Client: The target is the bacterial Holliday junction ATP-dependent DNA helicase RuvB.

Target sequence: MLAIEIEKNGASEIAKRSRGTPRIANRLLKRVRDFAEVKYGGIITEKVAFDALNILEVDKTGLDNIDRDLLLSIINKFAGGPVGLDTLAVSIGEDPGTIEDVYEPYLIELGYIQRTPRGRVITELGKNHFKLTDIK

Starting minibinder: SAEERELDELHARMDALAQEPPSEEQQARFDALGRRYIAVLERMARRARDPEARRIARRMRGALRRQEDRGLPMFRVVAALGRRRREFFRLLNQ

Consultant: All structures and binding outcomes here are computed predictions, not measurements.

Client: The first trial gives the binder tyrosine in place of Asp15 and asparagine in place of Arg66. What happens?

Consultant: It scores about level with the start, which remains the template, our running best. Tyr15 rests against target Arg23, which aspartate only grazes, but Asn66 gives up a salt bridge to target Asp95 and a hydrogen bond to Thr98. Gain and loss may cancel.

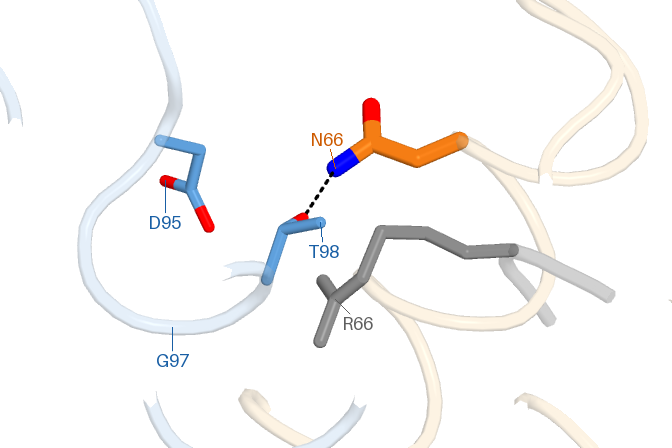
Asparagine (orange) in place of Arg66 (gray), with target Asp95, Gly97 and Thr98 (blue). Throughout, dashed lines are the polar contacts of just the one model drawn; the description keeps to bonds found in a majority of the models.

Client: What about tyrosine in place of Leu72 and histidine in place of Arg83?

Consultant: The pair is expected to hurt. In the template, loop residue Leu72 lies against target Thr98, while Arg83 on helix 4 hydrogen-bonds to the backbone of target Asp101 and touches Pro105. The variant has no reliable pose, so its contacts are unknown.

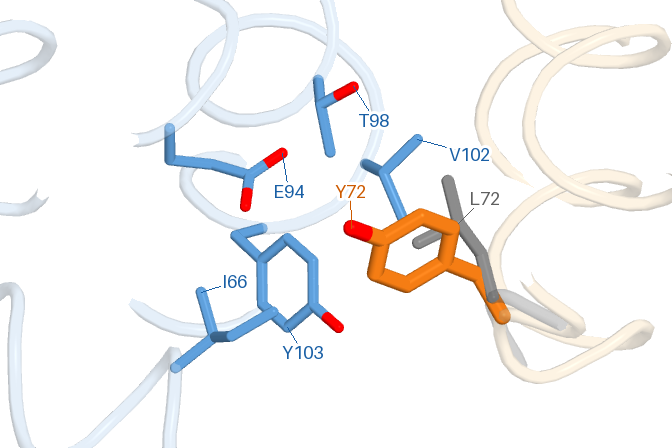
Tyrosine in place of Leu72, overlaid on the template pose near target Thr98 and Tyr103.

Client: And tryptophan in place of Phe75, with glutamate in place of Arg76?

Consultant: This scores below the template, with an uncertain pose. On helix 4, Phe75 meets target Arg23. Arg76 forms a salt bridge with target Asp67, hydrogen-bonds to the Gly62 backbone and lies against Val102, Tyr103 and Tyr106. Glutamate might repel Asp67, though neither replacement is isolated.

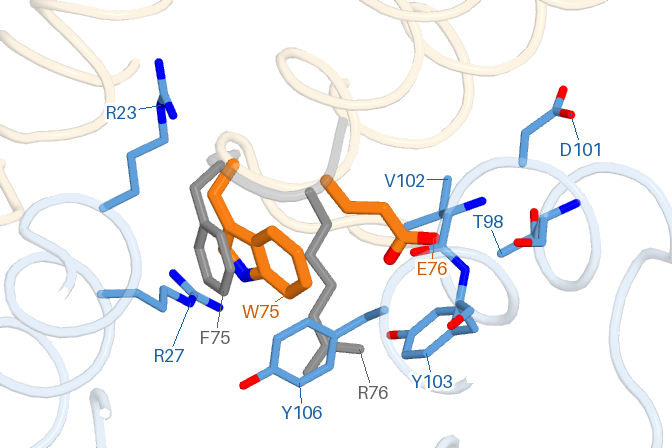
Glutamate in place of Arg76 and tryptophan in place of Phe75, overlaid on the template pose near target Arg23, Tyr103 and Tyr106.

Client: Next is phenylalanine in place of Ala18, valine in place of Arg66 and leucine in place of Phe75.

Consultant: The predicted effect is negative. Ala18 has no stable contact to lose, whereas valine cannot keep Arg66's salt bridge to target Asp95. Without a dependable pose, the cause stays open.

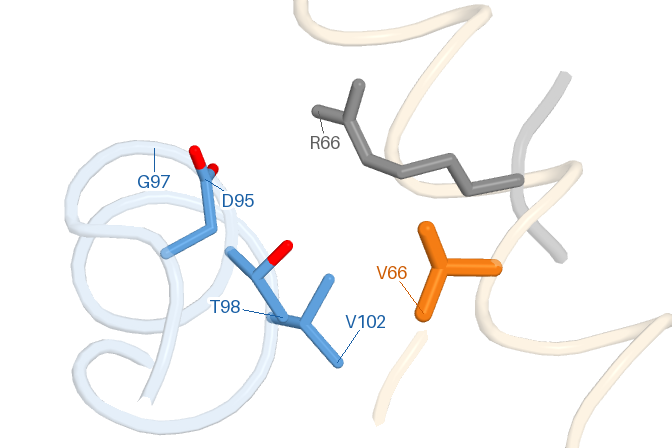
Valine in place of Arg66, with target Asp95 and Thr98.

Client: What does lysine in place of Phe75 do alone?

Consultant: It scores far above the template and takes over that role. The contact with target Arg23 disappears, Lys75 finds no lasting partner, and the binder shifts. Lysine may favor a different seating on this acidic site, but no contact of its own explains the gain.

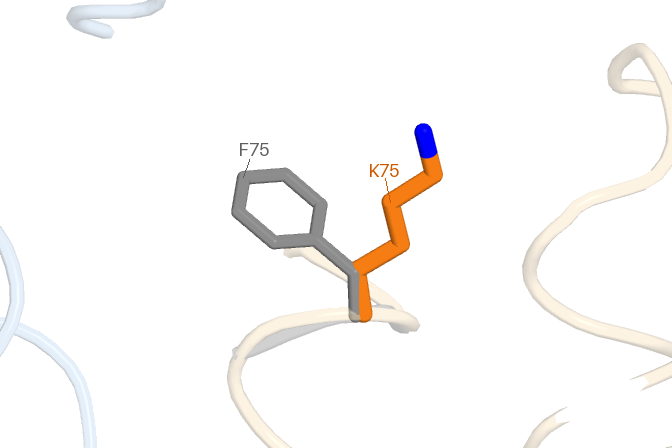
Lysine in place of Phe75, with the old binder overlaid on the new pose and no target residue nearby.

Client: How about alanine in place of Arg35?

Consultant: The predicted effect is neutral, so the template stays. Although the pose moves, neither side chain at this helix 2 position steadily engages the target.

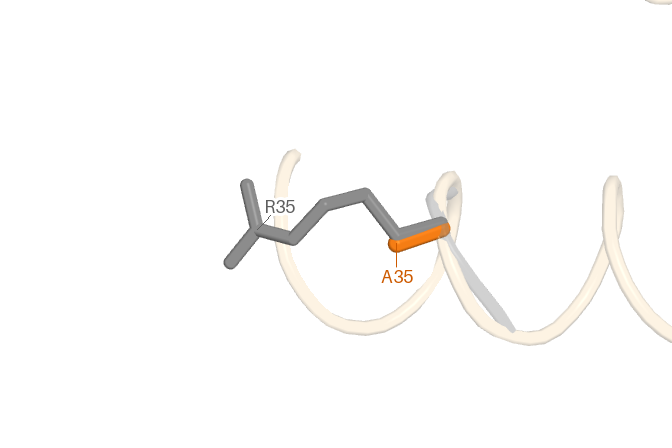
Alanine in place of Arg35, with the old binder overlaid on the new pose and no target residue nearby.

Client: And proline in place of Arg83?

Consultant: That is expected to hurt badly, and the pose becomes unreliable. Proline cannot donate arginine's hydrogen bond to the backbone of target Asp101, and it may also distort helix 4.

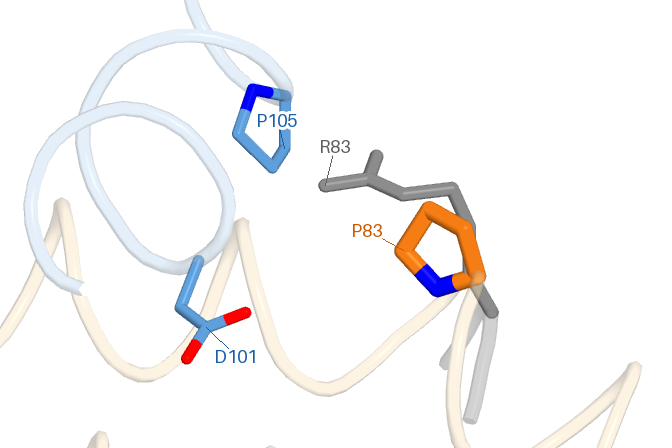
Proline in place of Arg83, with target Asp101 and Pro105.

Client: The next trial has alanine in place of Gln27 and lysine in place of Arg59.

Consultant: It is inferior by the score. On helix 3, Arg59 forms salt bridges with target Glu100 and Asp101, whereas lysine only brushes Glu100. The binder shifts, separating its Val77 from target Val102 and its Arg83 from target Pro105. Arginine's longer reach and forked tip may matter, though position 27 could contribute despite lacking stable contacts.

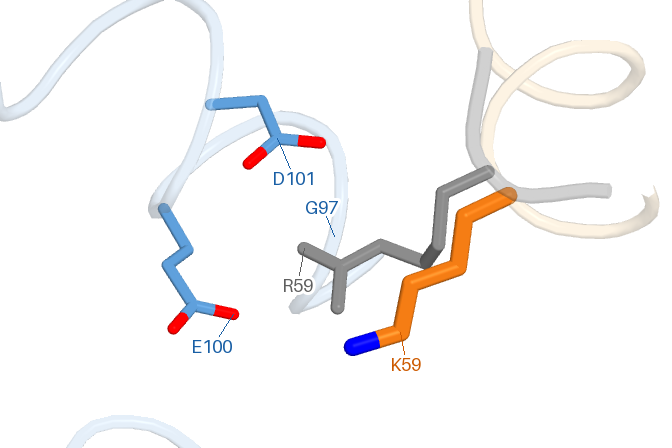
Lysine in place of Arg59, with target Glu100 and Asp101.

Client: What of glutamate in place of Asp31 and valine in place of Arg76?

Consultant: They score far below the template, with no trustworthy pose. Asp31 has no steady target partner, so the likelier cause is valine, too short and uncharged to reproduce Arg76's links to target Asp67 and Gly62.

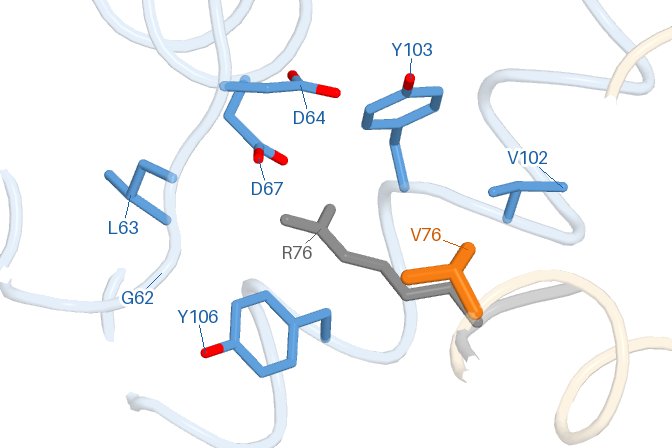
Valine in place of Arg76, overlaid on the template pose near target Gly62, Asp67 and Tyr106.

Client: And serine in place of Glu68?

Consultant: It roughly ties with the template and is not kept. The pose shifts, but this helix 3 position holds no consistent contact before or after.

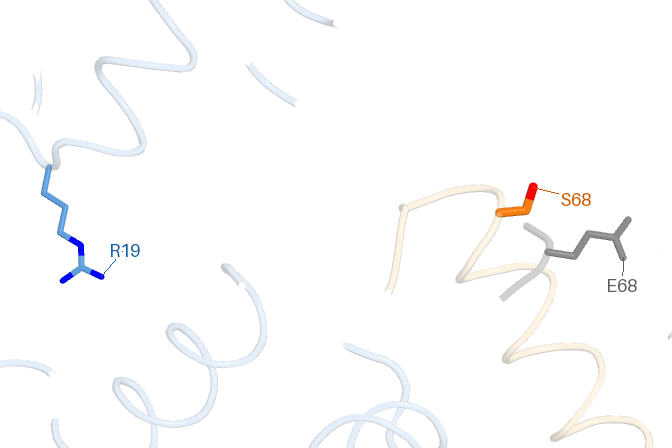
Serine in place of Glu68, with target Arg19.

Client: What about arginine in place of Gln27?

Consultant: The predicted effect is negative. The binder moves, yet neither residue on helix 2 steadily touches the target, so the contacts leave this unexplained.

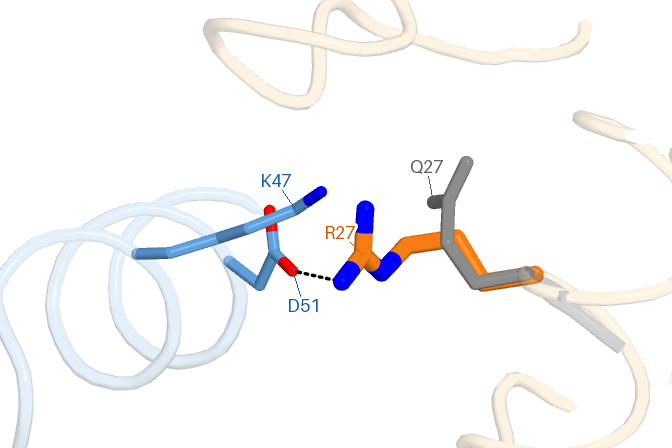
Arginine in place of Gln27, with the old binder overlaid on the new pose near target Lys47 and Asp51.

Client: Then leucine in place of Gln67, with glutamate in place of Arg76?

Consultant: This is far inferior by the score and cannot be placed confidently. Gln67 has no regular contact. Reversing the charge that pairs with target Asp67 is the more plausible cause.

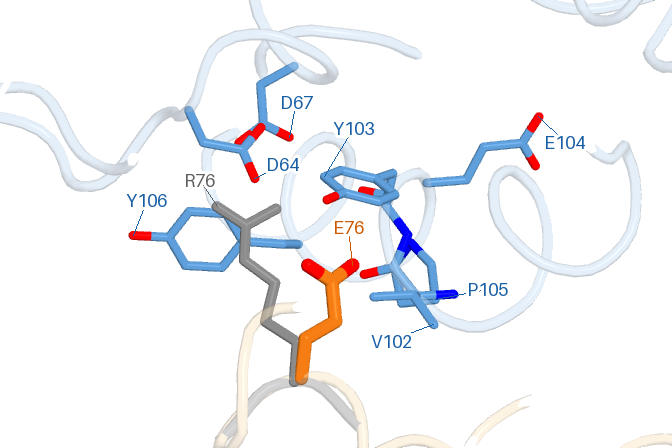
Glutamate in place of Arg76, overlaid on the template pose near target Asp64, Asp67 and Tyr106.

Client: How do isoleucine in place of Arg61, lysine in place of Arg66 and serine in place of Glu68 fare?

Consultant: Together they are expected to help, and all enter the template. In a shifted pose, Lys66 keeps the salt bridge to target Asp95, loses arginine's packing there and adds a hydrogen bond to Thr98. Positions 61 and 68 remain without stable contacts. Ser68 alone is neutral, but the gain cannot be assigned to any one replacement.

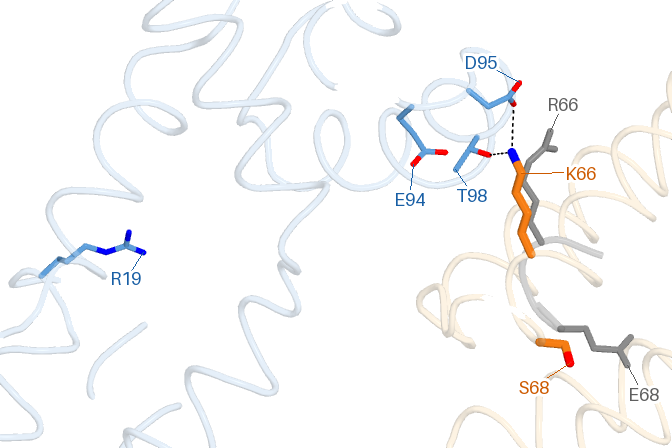
Lysine in place of Arg66 and serine in place of Glu68, with target Arg19, Asp95 and Thr98.

Client: Next come phenylalanine in place of Leu72, isoleucine in place of Pro73 and leucine in place of Arg83.

Consultant: The predicted effect is strongly negative, with no dependable pose. In the template, Leu72 and Pro73 both rest on target Tyr103. Larger residues may disturb that fit, and leucine's side chain cannot hydrogen-bond to target Asp101 as Arg83 does.

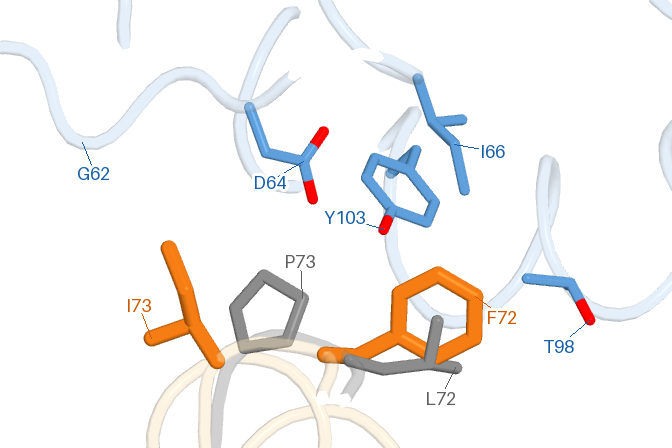
Phenylalanine in place of Leu72 and isoleucine in place of Pro73, overlaid on the template pose near target Thr98 and Tyr103.

Client: And glycine in place of Arg46, with leucine in place of Ala63?

Consultant: The pair is superior by the score, and both are carried forward. Leu63 reaches from helix 3 to target Asp101, where alanine has no steady contact. Binder Leu72 gains packing against target Thr98, and target Val102 now meets binder Arg76 instead of Val77. Position 46 has no stable contact either way. Leucine may fill a gap, though its effect is not isolated.

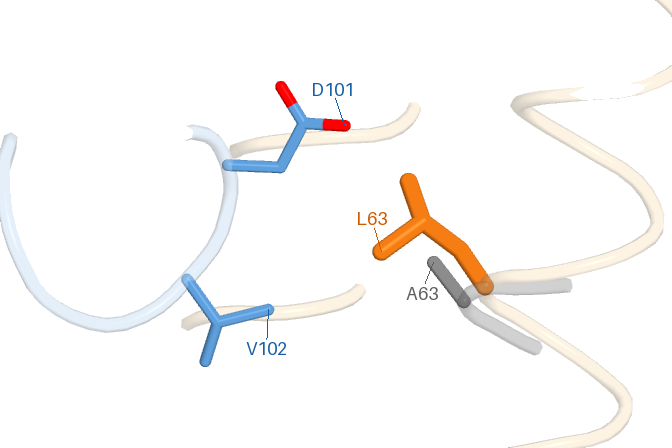
Leucine in place of Ala63, with target Asp101 and Val102.

Client: What about histidine in place of Arg70, tryptophan in place of Pro73 and leucine in place of Arg76?

Consultant: They are expected to hurt greatly, and the pose is uncertain. The template uses Arg70 for a salt bridge to target Glu94, Pro73 to meet target Tyr103, and Arg76 to pair with target Asp67. Lost charges and a bulkier loop could each contribute.

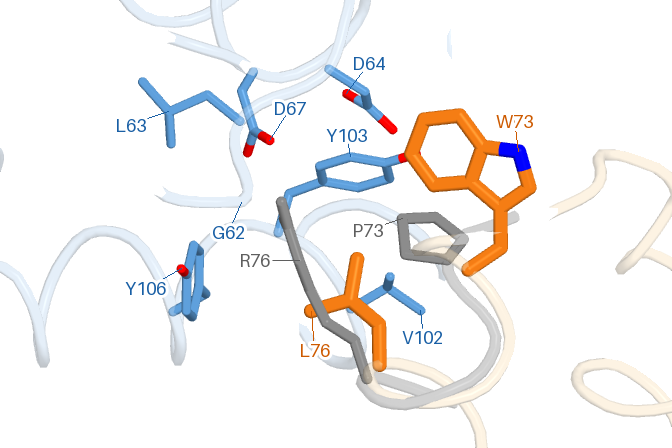
Leucine in place of Arg76 and tryptophan in place of Pro73, overlaid on the template pose near target Asp67 and Tyr103.

Client: And asparagine in place of Arg59, with lysine in place of Pro73?

Consultant: That scores far below the template. Short, neutral Asn59 loses the salt bridges to target Glu100 and Asp101. Lys73 leaves target Tyr103 and only skims Gly62 and Asp64. As the pose shifts, binder Arg76 also parts from Tyr103. Both charge pairing and packing seem to suffer.

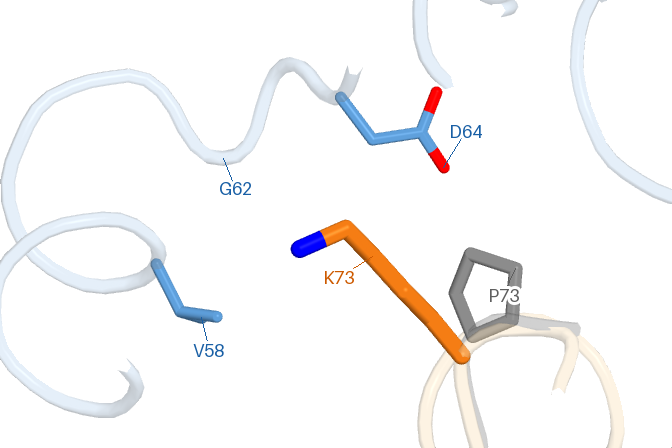
Lysine in place of Pro73, with the old binder overlaid on the new pose near target Gly62 and Asp64.

Client: Which design is best overall?

Consultant: The one carrying Gly46, Ile61, Leu63, Lys66, Ser68 and Lys75. It scores far above the start, with a confidently predicted interface.

Final sequence: SAEERELDELHARMDALAQEPPSEEQQARFDALGRRYIAVLERMAGRARDPEARRIARRMIGLLRKQSDRGLPMKRVVAALGRRRREFFRLLNQ

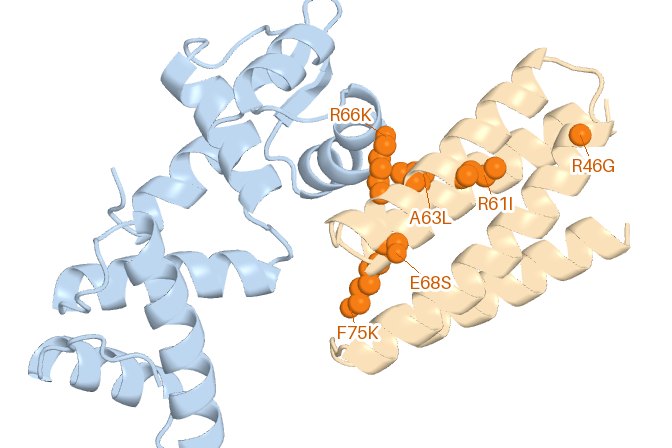
The final complex, with the target pale blue, the binder pale orange and changed side chains as orange spheres.

Client: So what does this target want from a binder?

Consultant: The predictions favor positive side chains on helices 3 and 4 facing the target's acidic residues: Arg59 to Glu100 and Asp101, Lys66 to Asp95, Arg70 to Glu94, Arg76 to Asp67, and Arg84 to Asp101. Arginine seems especially suited to positions 76 and 83, where it both packs and hydrogen-bonds to the target's backbone.

Between these, they favor modest nonpolar residues: Leu63 and Ala80 against target Asp101, Leu72 against Thr98, and Pro73 against Tyr103. At position 75, lysine is strongly preferred to phenylalanine despite having no steady contact.

They disfavor proline at 83, and variants that enlarge loop residues 72 and 73 or replace Arg59 or Arg76, although those changes appear only alongside others. Extra positive charge is not favored everywhere, as arginine at 27 shows.